The site on this target, a Peptidase S24/S26A/S26B/S26C domain-containing protein from Sphingobacterium, poses a mixed chemical problem. Its strands and loops present greasy side chains, charged groups and exposed backbone close together, and the binder, a nanobody, must accommodate them all. Every structure here is a model, and each gain, loss or tie in binding is computed rather than measured.

Target sequence: MLKLTTTPSKSNVKAKCHYFEAQGNSMNNGKIYNAITDGMVLQCSEVPKDEWSAKIPELIAFSCVFMMYDGDIILKSVYYVSQDCKTITLRSLNSNKKEYPDFEIELANVRTVYIVDKRVI

Starting nanobody: QVQLVEYGGGSVQAGGYLRLSCVASGSLEDMAVLGWYRQAPGKERELVASIVFHDRTYYADSVKGRFTISRDNAKNTVYLQMNSLKPEDTAVYYCAAREEGFKGDFYWGQGTQVTVSS

Backbone model:
Amino acid sequence: MLKLTTTPSKSNVKAKCHYFEAQGNSMNNGKIYNAITDGMVLQCSEVPKDEWSAKIPELIAFSCVFMMYDGDIILKSVYYVSQDCKTITLRSLNSNKKEYPDFEIELANVRTVYIVDKRVI
Amino acid sequence: QVQLVEYGGGSVQAGGYLRLSCVASGSLEDMAVLGWYRQAPGKERELVASIVFHDRTYYADSVKGRFTISRDNAKNTVYLQMNSLKPEDTAVYYCAAREEGFKGDFYWGQGTQVTVSS
């Protein structure tokens, strides 16, 4: 689960930037250079909704944030996008599949999609 | 950390074939994406072929049916078999690998030149 957060008002990217604070260890892969640990701030870029059909299949193997209409904010890696682009299989980068299993979401239930650009250390 | 070195480039006549190899210094088993990219003079680097999550392959439309990407984990190597080569395939070919993660986390080889004469 993610918590929306803000950083200083100046953006360092041309696209609109959004910042999220990671909670928990589901995205902690144990690797020094790209692990996402509890409390890290992530700089993210929105995927415009009118580009979803072209862009969402390209998100496979990237870390993404999904803001759901029900209020959930999900940080996960994209594992699979169905051929009709209606469902997305998400997975945690932490290899503990008992604690962090893969799961599907329906794109119809997603309000906003972001790509994680980098950690803000 | 992974280092990638490409082999197998060279000059060939149109209609010919080449097989490129990309040998890694670290294990490729942890890579979510393995790929071949190419860059012709004055053009942007473009995807040629990729293997995603060990077994799903993707090809650029311009190479479908002519090129095949494969991997050999025991040899820590990725291959690009290029058949029915055309002058348009002339480019520097780069091996690339990426873990699951952020935008821009590719490891790149130094590239190997492929030249196809008419």

Residues are numbered sequentially along each chain, not by an antibody scheme. Every change is in the binder, and each mutant is made from and compared with the template, the best design so far.

Binder Lys103, in CDR3, only grazes target Phe62, Val116 and Asp117. Does Lys103Phe improve predicted binding?

Result: No, it is a regression. The ring packs against target Val116, Lys118 and Arg119, but binder Phe53, Arg56 and Arg98 each lose a contact, which may outweigh the gain.

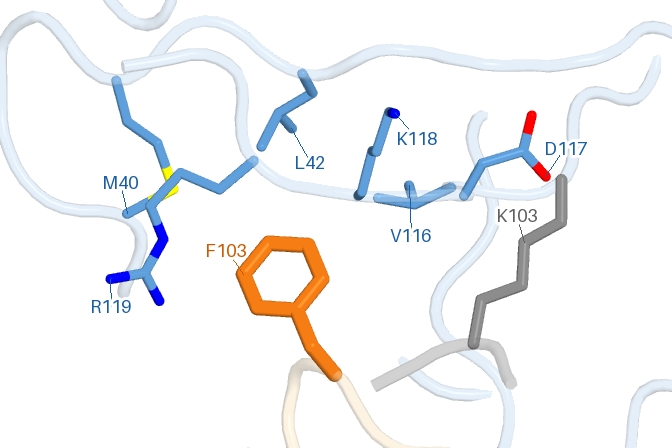
Lys103Phe near target Val116, Lys118 and Arg119, with the old binder laid onto the new pose (old side chain gray, new orange, target residues blue). Here and below, any dashes link polar atoms that lie close in one sampled model; the description keeps to bonds found in a majority of the models.

Binder Glu100, in CDR3, rests on target Ala61 and Leu93, hydrogen-bonds to Ser77 and forms a salt bridge with Arg91. Is predicted binding lost with Glu100Asp?

Result: Yes, it declines, and the mutant cannot be placed reliably. Aspartate keeps the charge but is one carbon shorter, so reach probably matters.

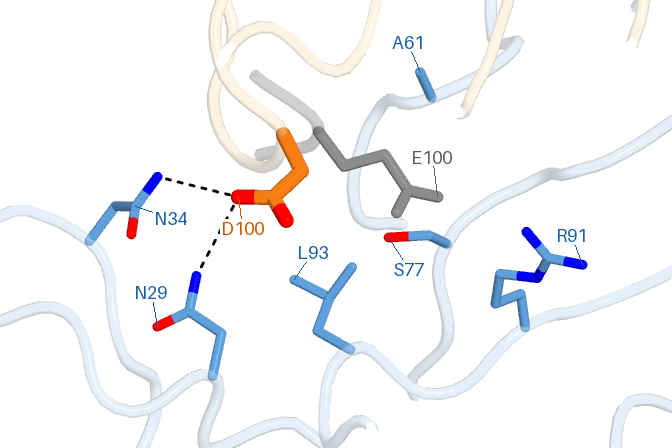
Glu100Asp with target Ala61, Ser77, Arg91 and Leu93.

In CDR3, binder Arg98 lies against target Ala61 and Phe62 and hydrogen-bonds to the backbone of Ile60 and Ala61. Binder Gly101 pairs backbone to backbone with target Ala61 and Ser63. Might Arg98Pro/Gly101Ile be expected to bind more poorly?

Result: Yes, far poorer binding is expected, with no dependable pose. Proline restricts the backbone and isoleucine adds branched bulk, so either could distort the loop.

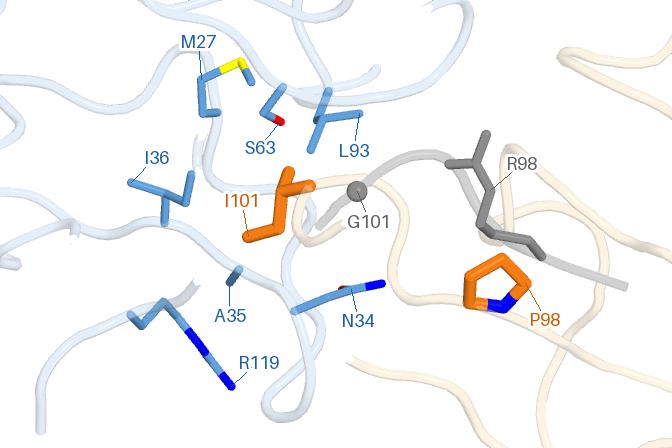
Arg98Pro/Gly101Ile with target Asn34, Ile36, Ser63 and Leu93.

Binder Asp105, in CDR3, just brushes target Asn34. Is predicted binding preserved, improved or reduced following Asp105Arg?

Result: Preserved, and the template stays. Arginine finds no lasting partner, which may explain why reversing the charge matters little. Hydrogen bonding to target Ser63 passes from binder Gly101 to Phe102.

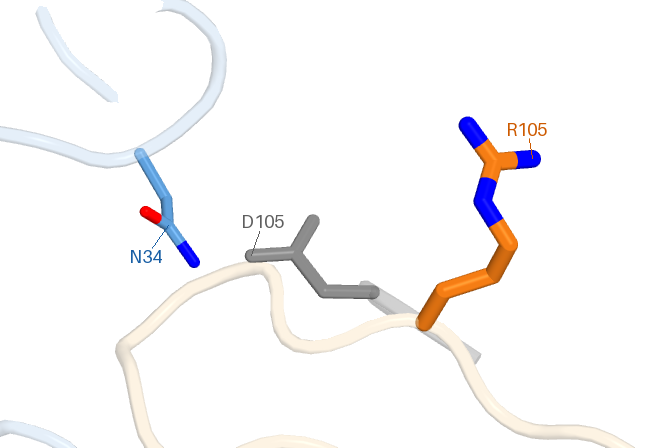
Asp105Arg with target Asn34.

Binder Phe102, in CDR3, nestles among target Asn34, Ile36, Val116 and Arg119. Does Phe102Lys improve predicted binding?

Result: No, it is a step back, and the placement becomes uncertain. The likely costs are lost ring packing and a positive charge near target Lys118 and Arg119.

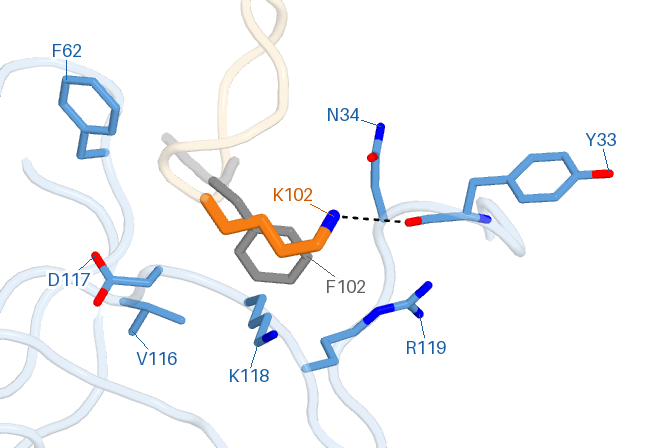
Phe102Lys with target Asn34, Val116, Lys118 and Arg119.

Binder Phe53, in CDR2, sits against target Ile60, Ala61, Tyr79 and Arg91, while binder Gly104, in CDR3, has no consistent contact. Is predicted binding lost with Phe53Glu/Gly104Met?

Result: Yes, it falls sharply, and no reliable pose emerges. A carboxylate may suit this largely greasy patch poorly, though the methionine could also be responsible.

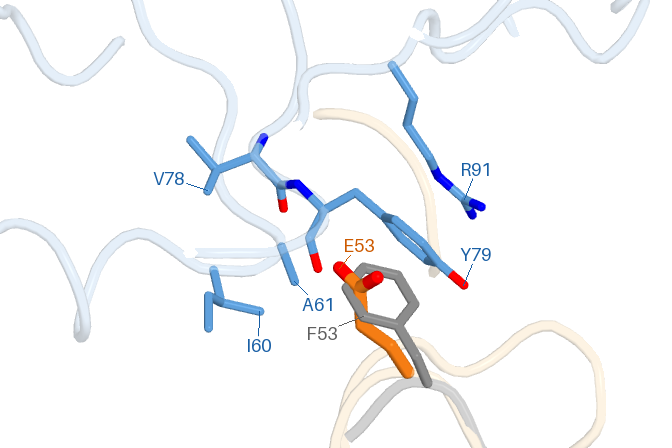
Phe53Glu near target Ile60, Ala61, Tyr79 and Arg91, with the mutant laid onto the earlier design's pose.

Binder Lys103 still makes only glancing contact with target Phe62, Val116 and Asp117. Might Lys103Asn be expected to bind more poorly?

Result: Yes, poorer binding is expected, and the pose is uncertain. The lysine's faint contacts do not readily explain this.

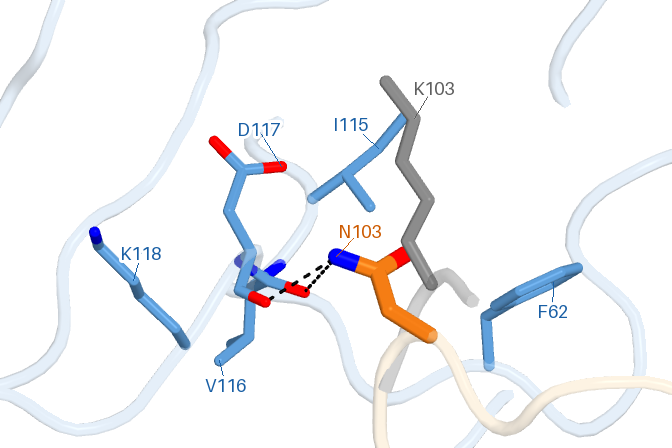
Lys103Asn with target Phe62, Val116 and Asp117.

Binder Glu100 combines packing on target Ala61 and Leu93 with polar links to Ser77 and Arg91. Is predicted binding preserved, improved or reduced following Glu100Met?

Result: Greatly reduced, with no trustworthy pose. Methionine offers length without charge, where aspartate offered charge without length, so the position seems to need both.

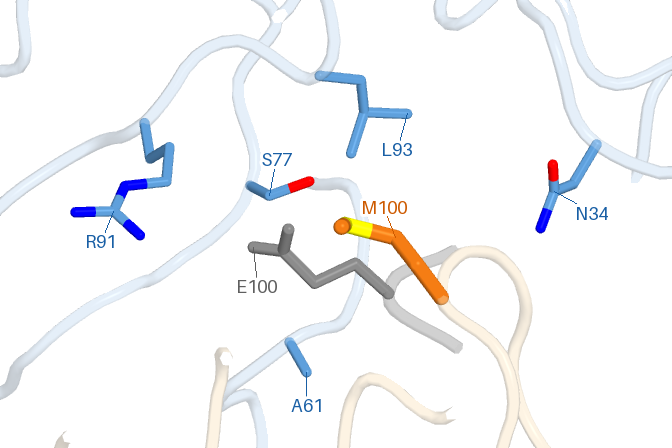
Glu100Met with target Ala61, Ser77, Arg91 and Leu93.

The ring of binder Phe53 covers target Ile60, Ala61, Tyr79 and Arg91. Does Phe53Asp improve predicted binding?

Result: No, it is a regression, and the model cannot settle on a pose. Pairing with target Arg91, if it occurs at all, apparently cannot replace the ring's packing.

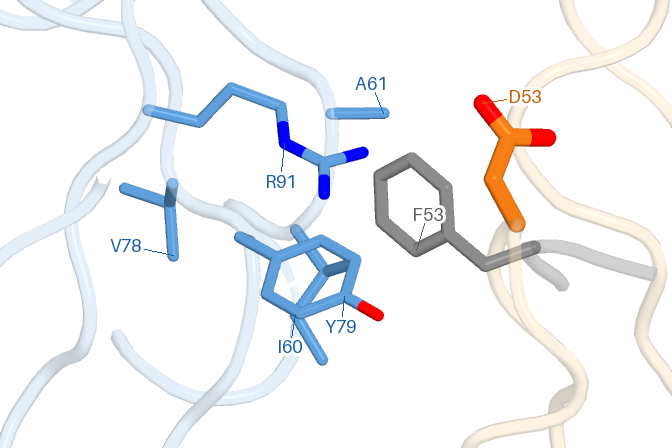
Phe53Asp with target Ile60, Ala61, Tyr79 and Arg91.

Binder Leu28, in CDR1, has no steady contact with the target. Is predicted binding lost with Leu28Ile?

Result: No, it is gained, and this mutant becomes the template. Isoleucine also stays clear of the target, but binder Glu100 now packs against target Ser77, and binder Lys103 against target Phe62. The effect is presumably indirect, perhaps through loop shape.

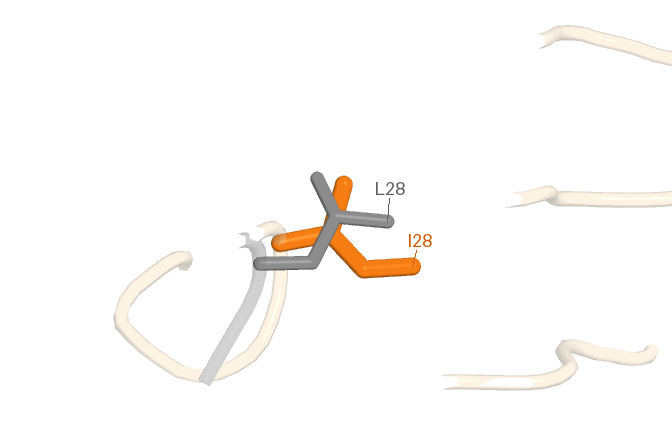
Leu28Ile, with no target residue close enough to be drawn.

Binder Arg98 hydrogen-bonds to the backbone of target Ile60 and Ala61 and leans on Ala61 and Phe62. Might Arg98Ala be expected to bind more poorly?

Result: No; it should bind better, and the change joins Leu28Ile in the template. Alanine keeps only the contact with target Phe62, while binder Val33, Leu47 and Val52 now reach target Phe62, Glu58 and Ile60, respectively. Removing a long side chain may let the surfaces close up, offsetting the lost hydrogen bonds, including one from binder Lys103 to target Val116.

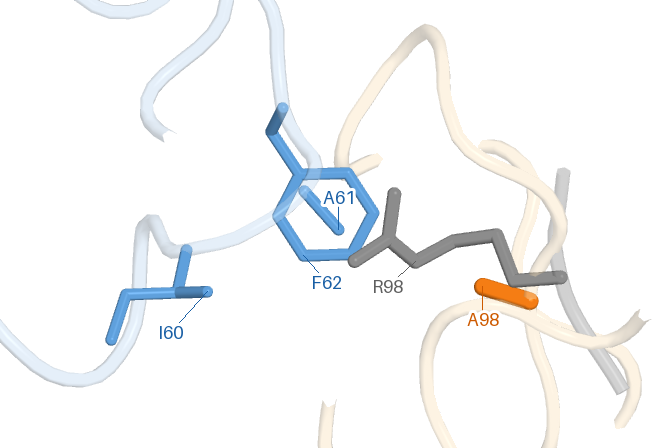
Arg98Ala with target Ile60, Ala61 and Phe62.

Binder Phe102 remains lodged among target Asn34, Ile36, Val116 and Arg119. Is predicted binding preserved, improved or reduced following Phe102Arg?

Result: Reduced. Arginine hydrogen-bonds to the backbone of target Tyr33 and lies along Val116, Lys118 and Arg119, but its charge sits close to that of Arg119. As with lysine, this spot seems to prefer a neutral ring.

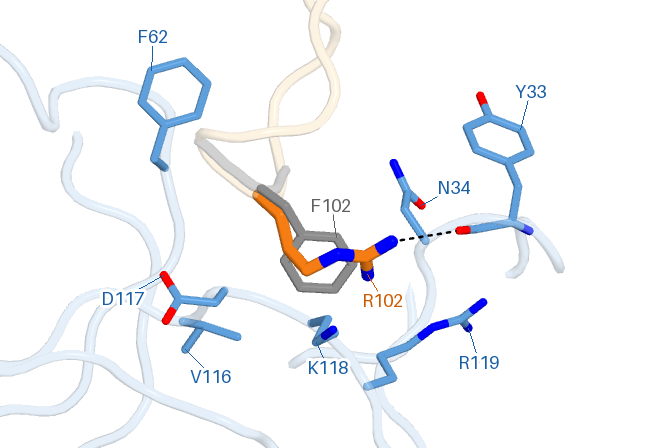
Phe102Arg with target Tyr33, Val116, Lys118 and Arg119.

Binder Phe53 still rests on target Ile60, Ala61, Tyr79 and Arg91. Does Phe53Tyr improve predicted binding?

Result: No; it is neither better nor worse, so phenylalanine stays. Tyrosine keeps all those partners except Arg91, suggesting that the ring is what counts. Binder Glu100 loses its links to target Ala61, Ser77 and Arg91 but gains a backbone hydrogen bond to target Asn34.

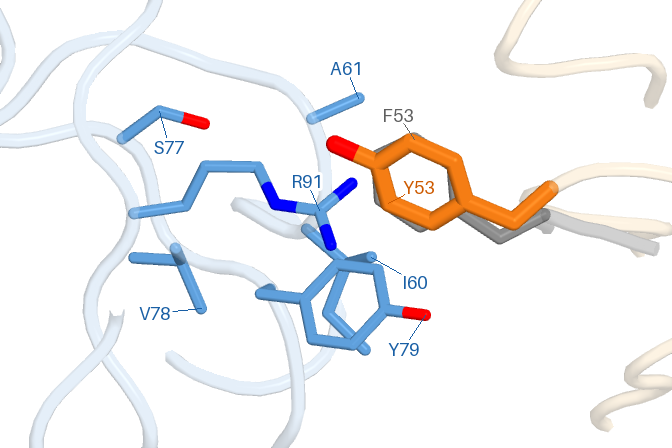
Phe53Tyr with target Ile60, Ala61, Tyr79 and Arg91.

Binder Phe102 occupies the patch formed by target Asn34, Ile36, Val116 and Arg119, and binder Lys103 now lies against target Leu59, Phe62 and Ile115. Is predicted binding lost with Phe102Arg/Lys103Phe?

Result: No, it is gained, and both changes enter the template. The pose shifts so that binder Phe103 takes over the patch and also touches target Ser63, Asp117 and Lys118. Binder Arg102 packs against target Phe62 and pairs with the backbone of Ala61 and Ser63, while binder Gly104 pairs with that of target Val116.

Each change fared worse alone, although Lys103Phe was tried on an earlier template. Together they probably let the loop slide along, keeping a ring in the patch and the arginine away from target Arg119.

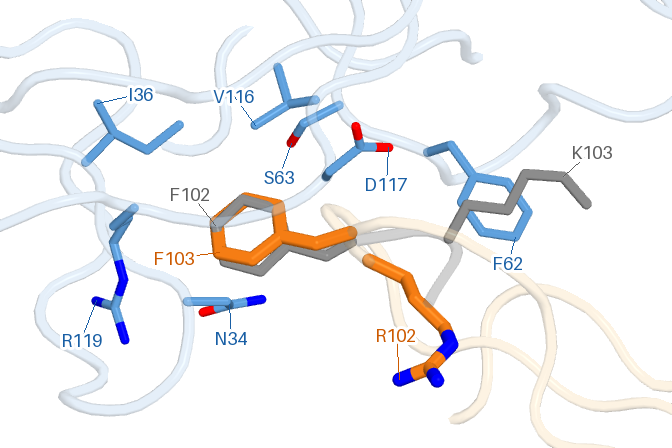
Phe102Arg/Lys103Phe with target Asn34, Ile36, Phe62, Ser63, Val116 and Arg119.

In this template, binder Asp105 lightly touches target Phe62. Might Asp105Leu be expected to bind more poorly?

Result: Yes, much poorer binding is expected. Leucine packs against target Phe62, but binder Arg102 loses its backbone pairing and binder Val33 leaves target Ile60. Arginine, tolerated here earlier, made no steady contact, so the trouble may be a greasy group pulling the loop out of line.

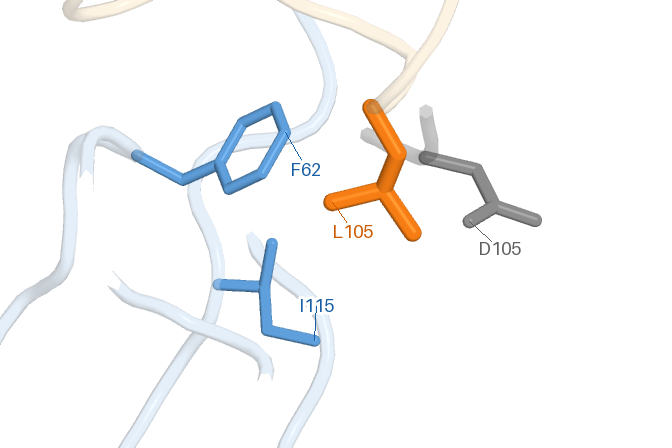
Asp105Leu with target Phe62 and Ile115.

Binder Tyr58, in CDR2, skims target Tyr80, and binder Gly104 shares a backbone hydrogen bond with target Val116. Is predicted binding preserved, improved or reduced following Tyr58Phe/Gly104Leu?

Result: Greatly reduced. The phenylalanine grazes target Ile60, and the leucine packs against target Phe62 and Ile115, but the backbone pairing of binder positions 102 and 104 disappears. Bulk at 104 is a plausible cause, though neither change was tested alone.

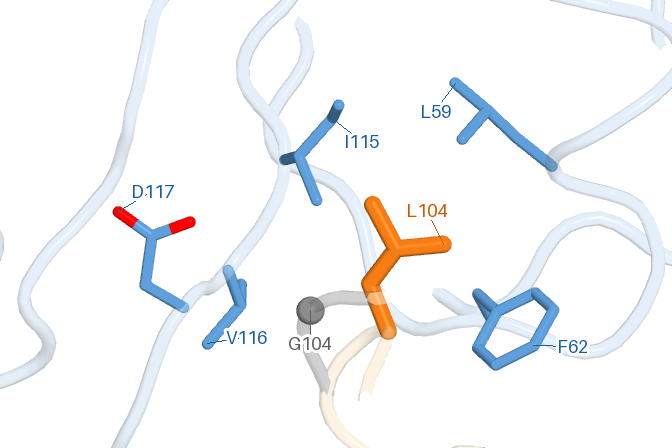
Gly104Leu with target Leu59, Phe62, Ile115 and Val116.

Binder Glu99, in CDR3, rests against target Tyr33. Does Glu99Tyr improve predicted binding?

Result: No, it is a regression. Tyrosine touches target Tyr33 and Asn34, while binder Val52 loses target Ile60. The larger side chain may tilt the binder, but the contacts give no firm explanation.

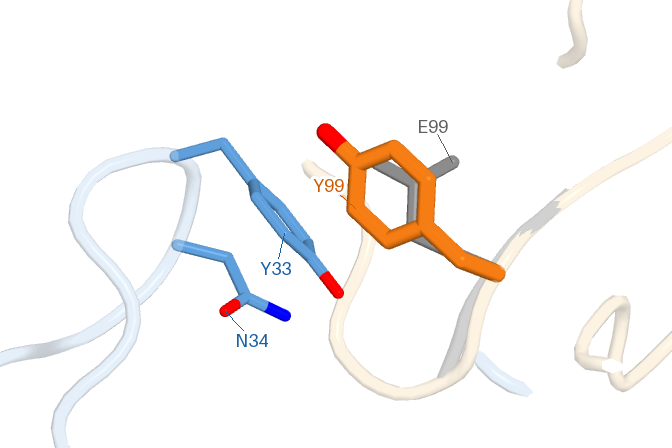
Glu99Tyr with target Tyr33 and Asn34.

Binder Phe53 now packs against target Ile60 and Tyr79, and the backbone of binder Gly101 hydrogen-bonds to target Ala61 and Ser63. Is predicted binding lost with Phe53Met/Gly101Asn?

Result: Yes, it drops steeply, leaving no reliable pose. Losing the ring or crowding the glycine's position could each account for this.

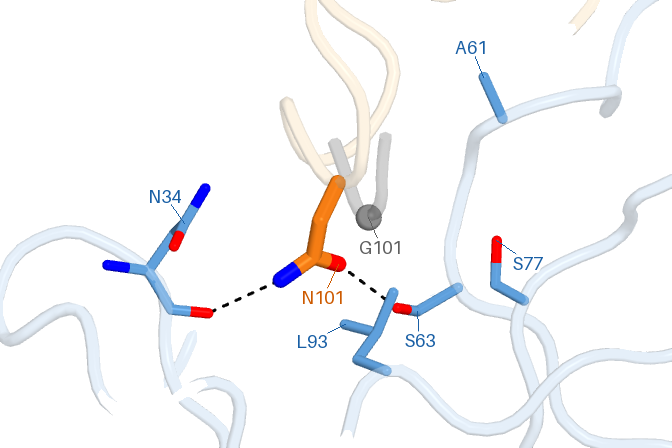
Gly101Asn with target Asn34, Ala61, Ser63 and Ser77.

Binder Phe53 presents its ring to target Ile60 and Tyr79. Might Phe53Gly be expected to bind more poorly?

Result: Yes, poorer binding is expected. Glycine makes no lasting contact, and a new one between binder Ala32 and target Ala61 apparently cannot make up for the missing ring.

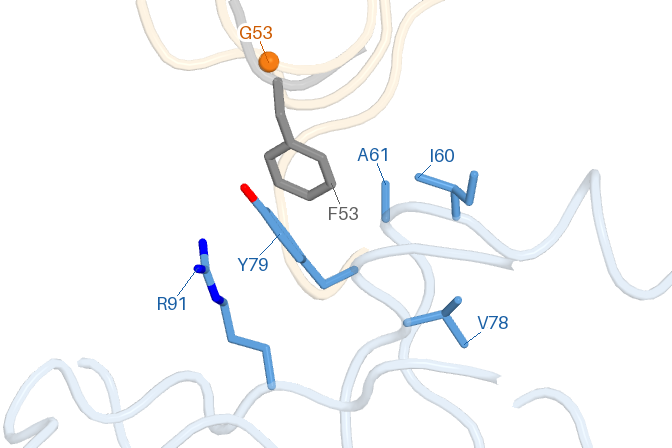
Phe53Gly with target Ile60, Ala61 and Tyr79.

The best design overall is Leu28Ile/Arg98Ala/Phe102Arg/Lys103Phe. It is predicted to bind far better than the starting nanobody, and its interface is modelled with confidence.

Final nanobody: QVQLVEYGGGSVQAGGYLRLSCVASGSIEDMAVLGWYRQAPGKERELVASIVFHDRTYYADSVKGRFTISRDNAKNTVYLQMNSLKPEDTAVYYCAAAEEGRFGDFYWGQGTQVTVSS

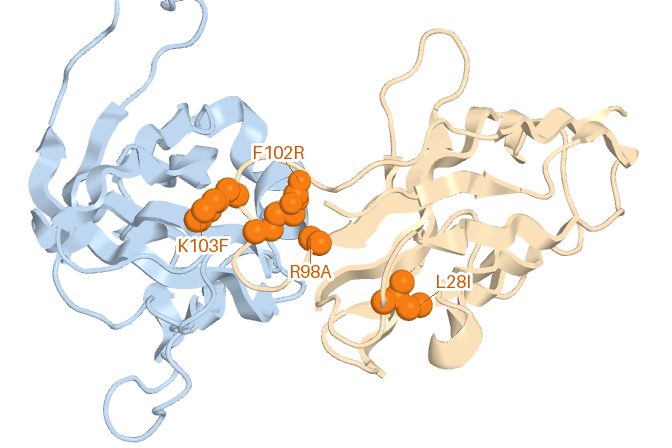
The final complex, with the target pale blue, the binder pale orange and the side chains that differ from the start as orange spheres.

For this target, the predictions favor a CDR3 whose backbone pairs with the strands, from binder Gly101 and Arg102 to target Ala61 and Ser63, and from binder Gly104 to target Val116. Around that pairing they favor a phenylalanine in the patch of target Asn34, Ile36, Val116 and Arg119, best supplied from binder position 103 with arginine at 102. Binder position 53 wants an aromatic ring against target Ile60 and Tyr79, and position 100 wants glutamate, with the length and charge to meet target Arg91. A small alanine at binder position 98, beside target Phe62, helps, as does isoleucine at 28, away from the interface.

The predictions argue against a positive charge beside target Arg119, aspartate or glycine at binder position 53, and tyrosine at 99. Glycine looks safest at 101 and 104, although both were replaced only alongside other changes. Above all, extra greasy contact, such as leucine at binder position 105, is disfavored when it costs the backbone pairing.